Target, the bacterial enzyme 2-amino-4-hydroxy-6-hydroxymethyldihydropteridine pyrophosphokinase: MSRAVLGLGSNLGQRQDNIMNAVHAVERLPETTVIVSSSLYETTPIDVPNEQDDYLNACMVIMTELSPHALLGACLGIEAAMGRERKIPHDSRTIDIDLLIYEGVVNCDAELTVPHPQMLKRAFVLVPLSEIFTNGVAIGVDFSAELSRLDTTGIHLF

Starting design, a 67-residue minibinder: MTLEELGEKIFELRKELRRAKKRGDREAERRVKAQLLSYIREGMRRFARPGSLAFYVFKRIYRELQR

Predicted structure:
């Protein structure tokens, strides 16, 4: 089994319920167990025209036998299923599930990039991540310098 | 204990509990369950607030063990 880190986000509908349902869906994946999650964090919009409401974000650590590609496909499937199942009017999905880190894997191709190519630039990823990995290192990914440089003033515990 | 360490400890104890149940080792089952509940309750106390996702995850594990 390998550790992996997933990022969770929702900005439409019942945001907290969407994230809790996503955690439940991930727990039902074959050969996969949720180990722990961060708290929920709310991010105030930063002049980004594609956001309607404040985002809720979290991250979680899972243990899985799924390959990195299989896990990515499963996350995409959950996103799609939750969008259709809820039938909520929106210009995007009600839930985002990002594969951030897969233990021992560095991959850079069009179908899969791990560690996630934007995670070190995103305060809404690094703030929840720092709640779990307090020394600034998540499964071999050192994010301490990036977190110290990013503007986190718009991110608060929900 | 960091949240990472707590989650990993709970996971290892959940695995050990399943193994003890499978082999019929009632003494190990009782001992491991007591340890597991102690760590789960710590997680629940630490994150006991409205809307806490971390609390939600610990509470789900707690409920599964009470069945």
């Amino acid at each position: 089994m390998s550790r992996a880190v997933l990022g969770l986000g929702s900005n439409l509908g019942q945001r907290q319920d969407n994230i809790m349902n996503a955690v439940h869906a991930v727990e039902r994946l074959p050969e996969t167990t949720v180990i722990v999650s961060s708290s929920l964090y709310e991010t105030t919009p930063i002049d980004v025209p594609n956001e309607q409401d404040d985002y809720l974000n979290a991250c979680m650590v899972i243990m899985t036998e799924l390959s990195p590609h299989a896990l990515l496909g499963a996350c995409l499937g959950i996103e799609a299923a939750m969008g259709r199942e809820r039938k909520i009017p929106h210009d995007s999905r009600t839930i985002d599930i990002d594969l951030l880190i897969y233990e021992g894997v560095v991959n850079c191709d069009a179908e899969l990039t791990v560690p996630h190519p934007q995670m070190l630039k995103r305060a809404f990823v690094l703030v929840p991540l720092s709640e779990i990995f307090t020394n600034g290192v998540a499964i071999g990914v050192d994010f301490s310098a990036e977190l110290s440089r990013l503007d986190t003033t718009g991110i608060h515990l929900f | 204990m960091t949240l990472e360490e707590l989650g990993e400890k709970i996971f290892e104890l959940r695995k050990e509990l399943r193994r003890a149940k499978k082999r019929g080792d009632r003494e190990a089952e009782r001992r491991v369950k007591a340890q597991l509940l102690s760590y789960i309750r710590e997680g629940m106390r630490r994150f006991a607030r409205p809307g806490s996702l971390a609390f939600y995850v610990f509470k789900r594990i707690y409920r599964e063990l009470q069945r």

The site centered on the target strand running from T33 to S37. On one side lay a helix bearing I19, M20, V23, H24 and E27, and nearby were R3, M63 and the stretch from E131 to F133. Helix 1 of the starting binder met the strand and these nearby residues through L3, E4, E8 and F11, while helix 3 faced the target helix through L53, Y56 and R60.

All structures and outcomes here were computed, so each verdict reflects a predicted interface and no measured affinity. Each variant made one swap in the incumbent, the best design up to that point, and was compared with it.

## Variant 1: G7→S

For G7→S, the predicted binding call was an improvement over the starting design. In helix 1, G7 had only grazed target I35 and V36, whereas serine rested against V36. Binder I10, F11 and R14 gained contact with target I35, R3 and T33, respectively. Binder L3 lost target V36, and binder E4 lost its salt bridge to target R3 and its packing against I132.

A small side chain may have filled space that glycine left empty, and serine is also somewhat more comfortable in a helix. With so much shifting, the gain could not be tied to one contact. S7 was carried forward.

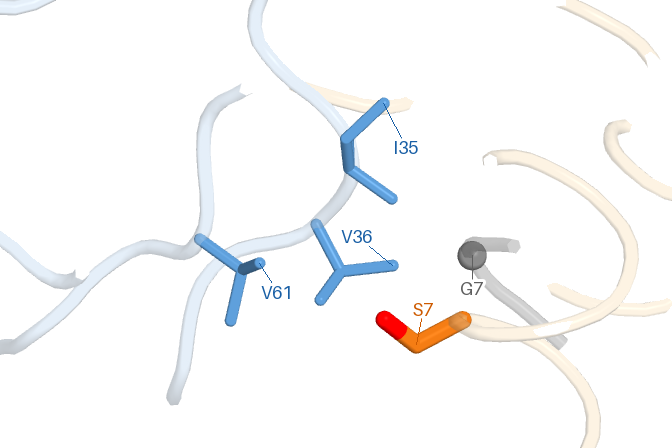
The G7→S swap near target I35, V36 and V61, with the old side chain in gray, the new one in orange and target residues in blue. Each close-up shows one of several predicted models, with close polar atoms joined by dashes; a bond that most other predictions lack is treated as absent in the text.

## Variant 2: E4→L

E4→L in the binder was predicted to weaken binding sharply. E4, near the start of helix 1, had touched target F133 and formed a backbone-to-backbone hydrogen bond with I132. Leucine lay against both residues, but the hydrogen bond was gone. Binder L3 also left target E131 and I132 for V36, and binder I10 lost target I35.

New contacts from binder S7 to target I35 and a salt bridge from binder E8 to target R3 did not compensate. Leucine might seem suited to such hydrophobic neighbors, but it appeared to change how this end of the helix sat. E4 was kept.

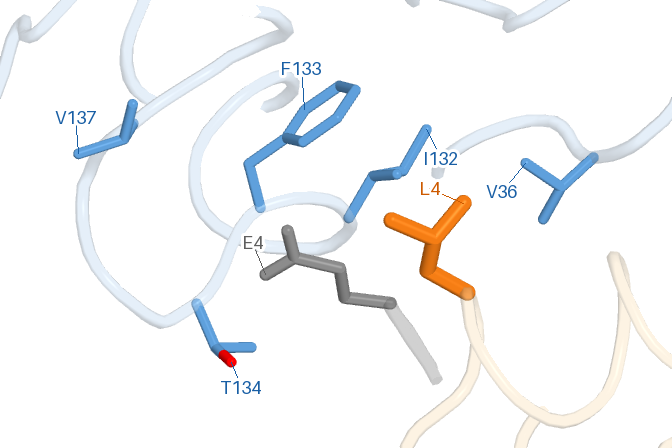
The E4→L swap with target V36, I132, F133, T134 and V137.

## Variant 3: F11→Y

F11→Y against the incumbent was roughly a tie in predicted binding. Both rings, projecting from helix 1, lay against target R3 and M63. An aromatic face suits methionine and the long side chain of arginine, and tyrosine preserved that face while its hydroxyl added no new interaction. F11 stayed.

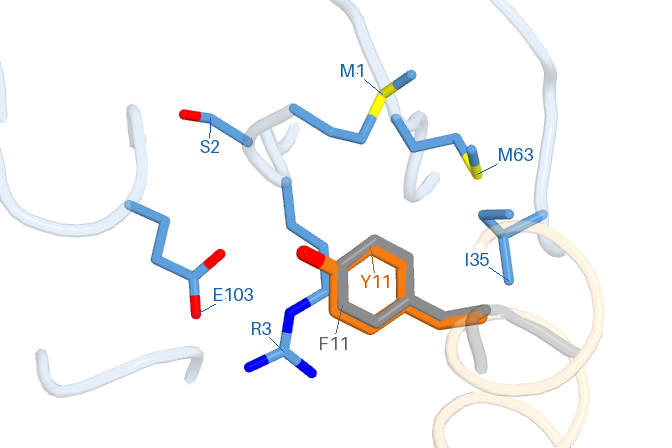
The F11→Y swap with target M1, S2, R3, I35, M63 and E103.

## Variant 4: I10→D

Carrying I10→D, the binder was predicted to bind far worse than the incumbent. Aspartate still touched target I35 from helix 1, as isoleucine had. Binder S7 lost target V36, however, while binder F11 picked up target M1, S2 and I35.

The likely problem was the nature of the contact. Two isoleucines can bury hydrophobic surface together, whereas a carboxylate beside isoleucine gives up water without finding a polar partner. Aspartate also forms helices poorly. The swap was dropped.

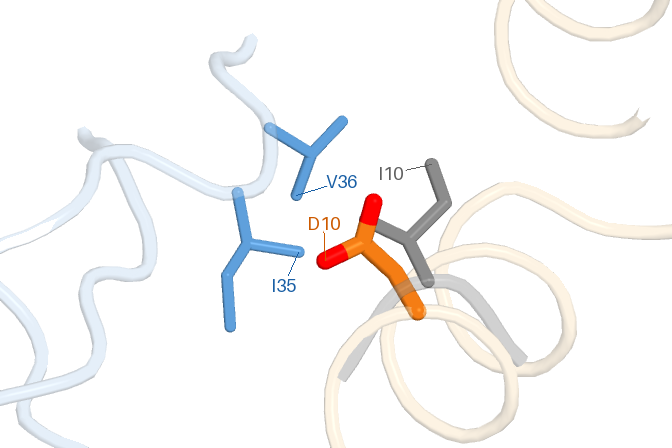
The I10→D swap beside target I35 and V36.

## Variant 5: Y56→M

For Y56→M, the predicted binding call was essentially unchanged. Tyrosine in helix 3 had leaned on target M20, and methionine did the same. A flexible nonpolar side chain apparently served this contact about as well as a ring. The incumbent kept Y56.

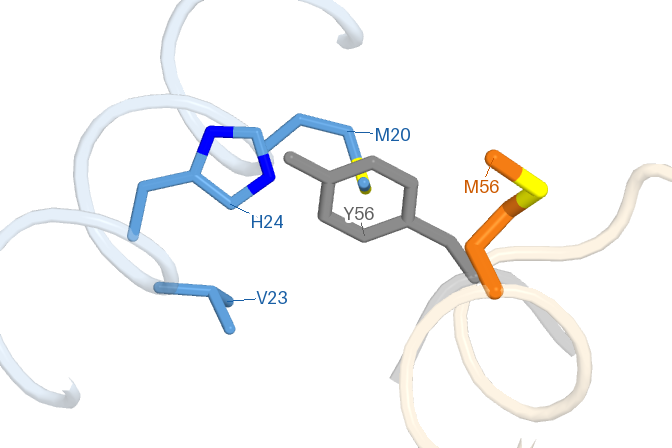
The Y56→M swap facing target M20, V23 and H24.

## Variant 6: I61→W

I61→W in the binder greatly weakened predicted binding. I61, in helix 3, had made only slight contact with target V34 and I35. The tryptophan variant could not be placed reliably on the target, so there were no new contacts to interpret. The bulky indole may have crowded the strand or disturbed the binder's own helices; a light contact need not mean spare room. I61 was retained.

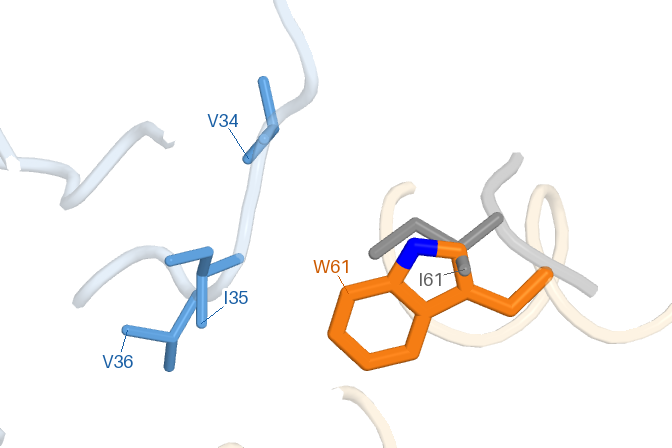
The I61→W swap near target V34, I35 and V36.

## Variant 7: L53→Q

Between L53→Q and the incumbent, predicted binding favored the incumbent by a wide margin. L53 had nestled against target I19 and L40 from the start of helix 3. Glutamine kept L40, exchanged I19 for M20 and formed a hydrogen bond to target S37.

These surroundings were mostly hydrophobic, and the new bond probably could not repay the cost of burying an amide and losing leucine's fit. L53 stayed.

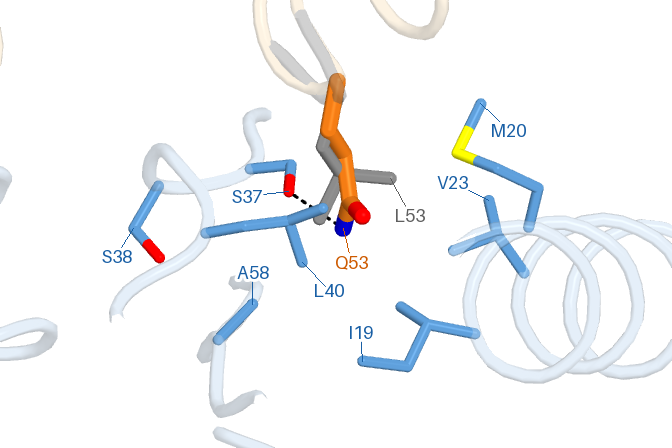
The L53→Q swap among target I19, M20, V23, S37, S38, L40 and A58.

## Variant 8: R60→M

With R60→M, the binder was expected to bind much like the incumbent. R60 in helix 3 had lain along target H24 and E27, with a hydrogen bond to the first and a salt bridge to the second. Methionine gave up those polar bonds but still touched both residues and also reached target V23 and V34. Binder I61 settled against V34 too.

Extra nonpolar contact seemed to offset the lost charge pairing. With no clear gain, R60 remained.

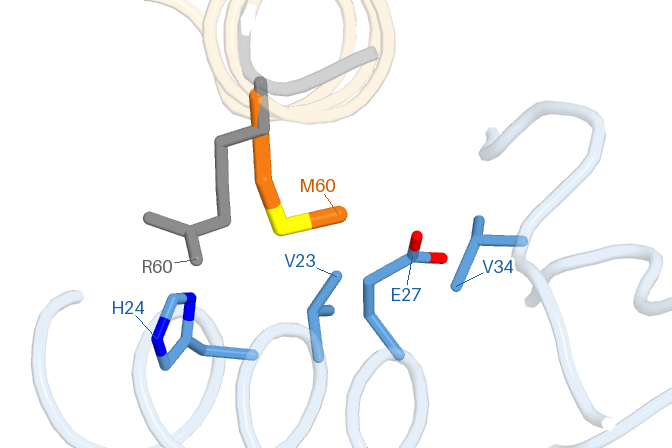
The R60→M swap with target V23, H24, E27 and V34.

## Variant 9: L3→Y

For L3→Y, predicted binding improved relative to the incumbent. L3, at the tip of helix 1, had touched target E131 and I132. Tyrosine kept I132, traded E131 for V36 and formed a hydrogen bond to the backbone of target S37. Farther along the helix, binder K15 gained contact with target M1.

Tyrosine plausibly suited this spot because its ring could span two hydrophobic side chains while its hydroxyl reached a backbone partner. No variant separated those contributions. The design with Y3 and S7 became the incumbent.

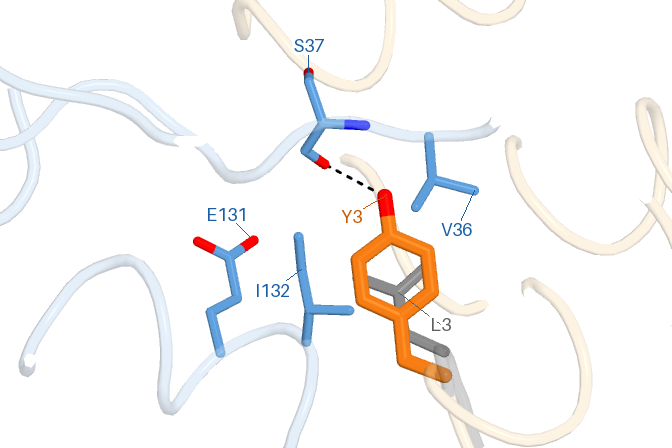
The L3→Y swap with target V36, S37, E131 and I132.

## Variant 10: F11→R

F11→R in the binder was predicted to weaken binding severely. F11 had rested against target R3 and M63, and with arginine no dependable binding arrangement emerged. The swap removed a ring and would have brought a positive charge near target R3. Since tyrosine had been tolerated, either change could explain the result. F11 was kept.

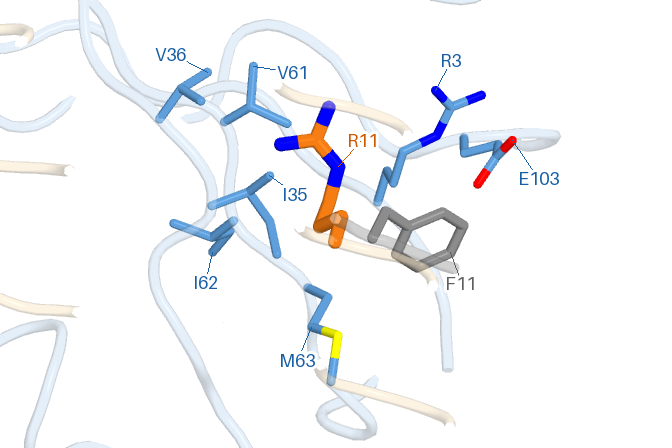
The F11→R variant laid onto the earlier design's pose, with target R3, I35, V36, V61, I62, M63 and E103.

## Variant 11: A54→R

A54→R and the incumbent came out about level in predicted binding. A54 in helix 3 had only brushed target S37, S38 and S39. Arginine reached target E131 and formed a salt bridge with it. Meanwhile, binder E4 exchanged its backbone hydrogen bond with target I132 for packing against that residue and hydrogen bonds to T134, and binder K15 lost target M1.

The salt bridge may have been too exposed to add much, or the other changes may have canceled it. A54 stayed.

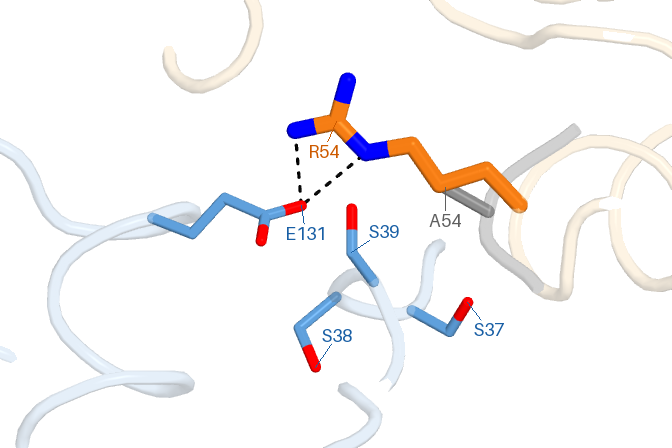
The A54→R swap near target S37, S38, S39 and E131.

## Variant 12: A54→N

Carrying A54→N, the binder was predicted to bind about as well as the incumbent. Where alanine had made little contact, asparagine touched target S38 and formed a hydrogen bond to E131. Binder F11 also gained target I35. As with arginine, engaging E131 brought no clear benefit, perhaps because water served that glutamate equally well. Alanine was retained.

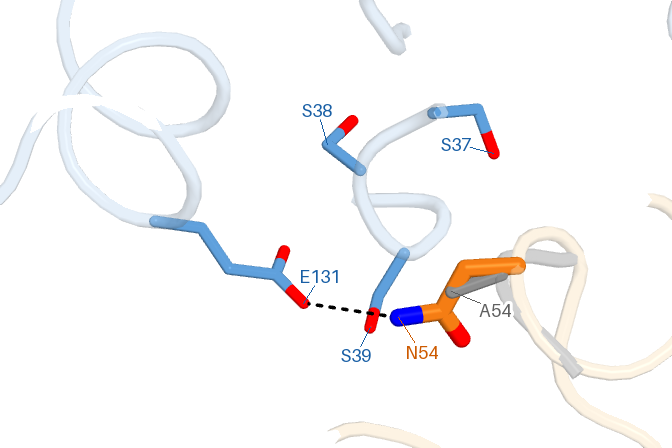
The A54→N swap near target S37, S38, S39 and E131.

## Variant 13: E4→D

For E4→D, the predicted binding call showed no real change. The shorter acid preserved both the backbone hydrogen bond with target I132 and the contact with F133. Glutamate's full length therefore seemed unnecessary, as would fit an interaction made largely through the main chain. E4 remained.

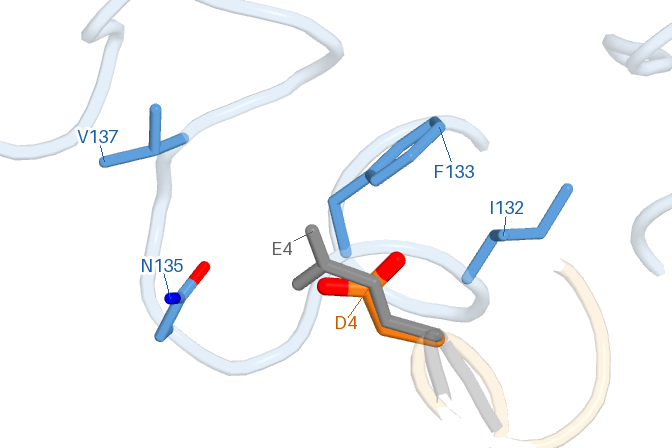
The E4→D swap with target I132, F133, N135 and V137.

## Variant 14: V57→G

V57→G in the binder caused a large drop in predicted binding. V57 had sat against target S37 from the middle of helix 3, and the glycine variant had no trustworthy placement on the target. Removing the side chain probably left a gap over the central strand, and glycine may also have loosened the helix bearing L53 and R60. The swap was discarded.

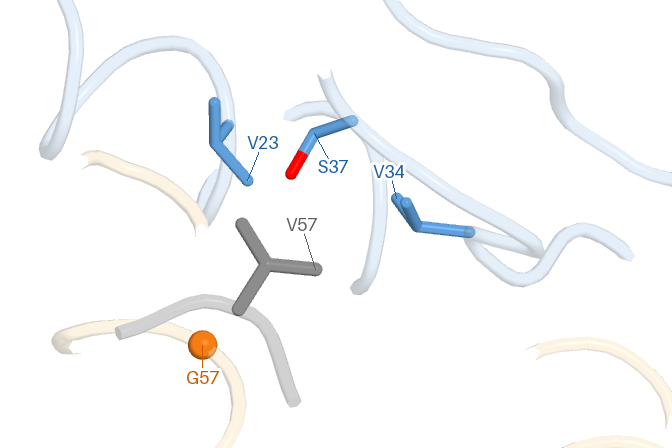
The V57→G swap with target V23, V34 and S37.

## Variant 15: E4→Q

E4→Q against the incumbent was close to a draw in predicted binding. Glutamine kept the backbone hydrogen bond with target I132 and the contact with F133. It added hydrogen bonds to the backbone of target T134, N135 and V137 and to the N135 side chain, without evident benefit.

Across the swaps at position 4, polarity seemed to matter more than charge, although leucine had been tested before Y3 was introduced. E4 was kept.

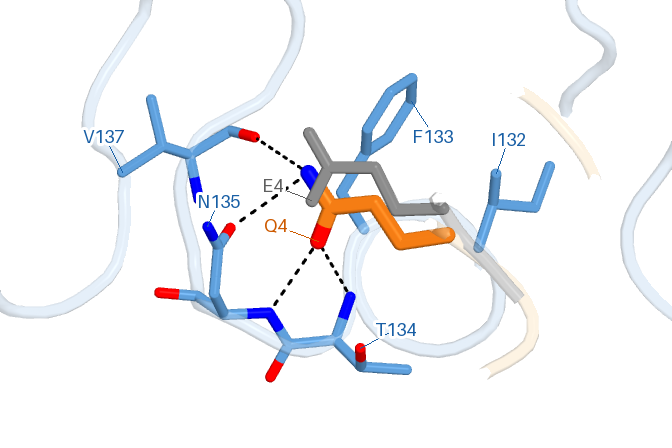
The E4→Q swap with target I132, F133, T134, N135 and V137.

## Variant 16: R60→A

With R60→A, the binder was expected to bind much more weakly than the incumbent. Alanine was too short to reproduce arginine's contacts with target H24 and E27, and the modelled complex became too uncertain to read. Methionine had earlier held level without a charge, so the loss of reach and surface coverage was the likelier cause. R60 stayed.

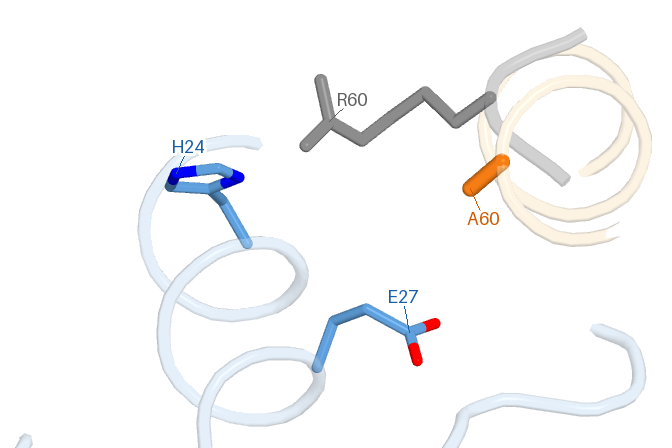
The R60→A swap opposite target H24 and E27.

## The resulting design

The best design carried L3→Y + G7→S. It was predicted to bind far better than the starting design, and its interface was modelled with confidence.

Final sequence: MTYEELSEKIFELRKELRRAKKRGDREAERRVKAQLLSYIREGMRRFARPGSLAFYVFKRIYRELQR

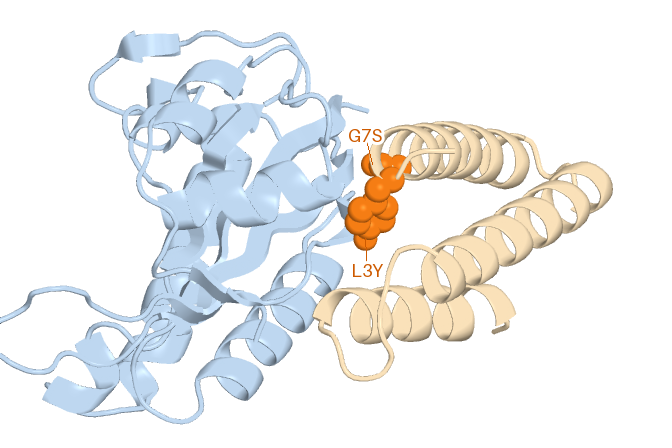
The whole final complex, with the target in pale blue, the binder in pale orange and the side chains that differ from the start as orange spheres.

## What this target wanted

On binder helix 1, the predictions favored tyrosine at position 3, bridging target V36 and I132 and reaching the S37 backbone, and serine over glycine at position 7, against V36. They favored a polar residue at 4, a hydrophobic one at 10 against target I35, and an aromatic ring at 11 against target R3 and M63. Binder R14, K15 and R18 extended the final interface, with R18 forming salt bridges to target E31 and E65, but were never varied.

On helix 3, the predictions favored leucine at 53 against target I19 and L40, valine at 57 over S37, and a long side chain, charged or not, at 60 across target H24 and E27. Position 56 accepted tyrosine or methionine against target M20, and 54 accepted polar residues without gain.

The predictions argued against polar or charged swaps at the hydrophobic contacts (D10, R11, Q53), stripping back side chains (G57, A60), leucine at 4 and tryptophan at 61. Added hydrogen bonds or salt bridges were not enough by themselves; the favored design kept its nonpolar contacts and fitted more closely around target V36.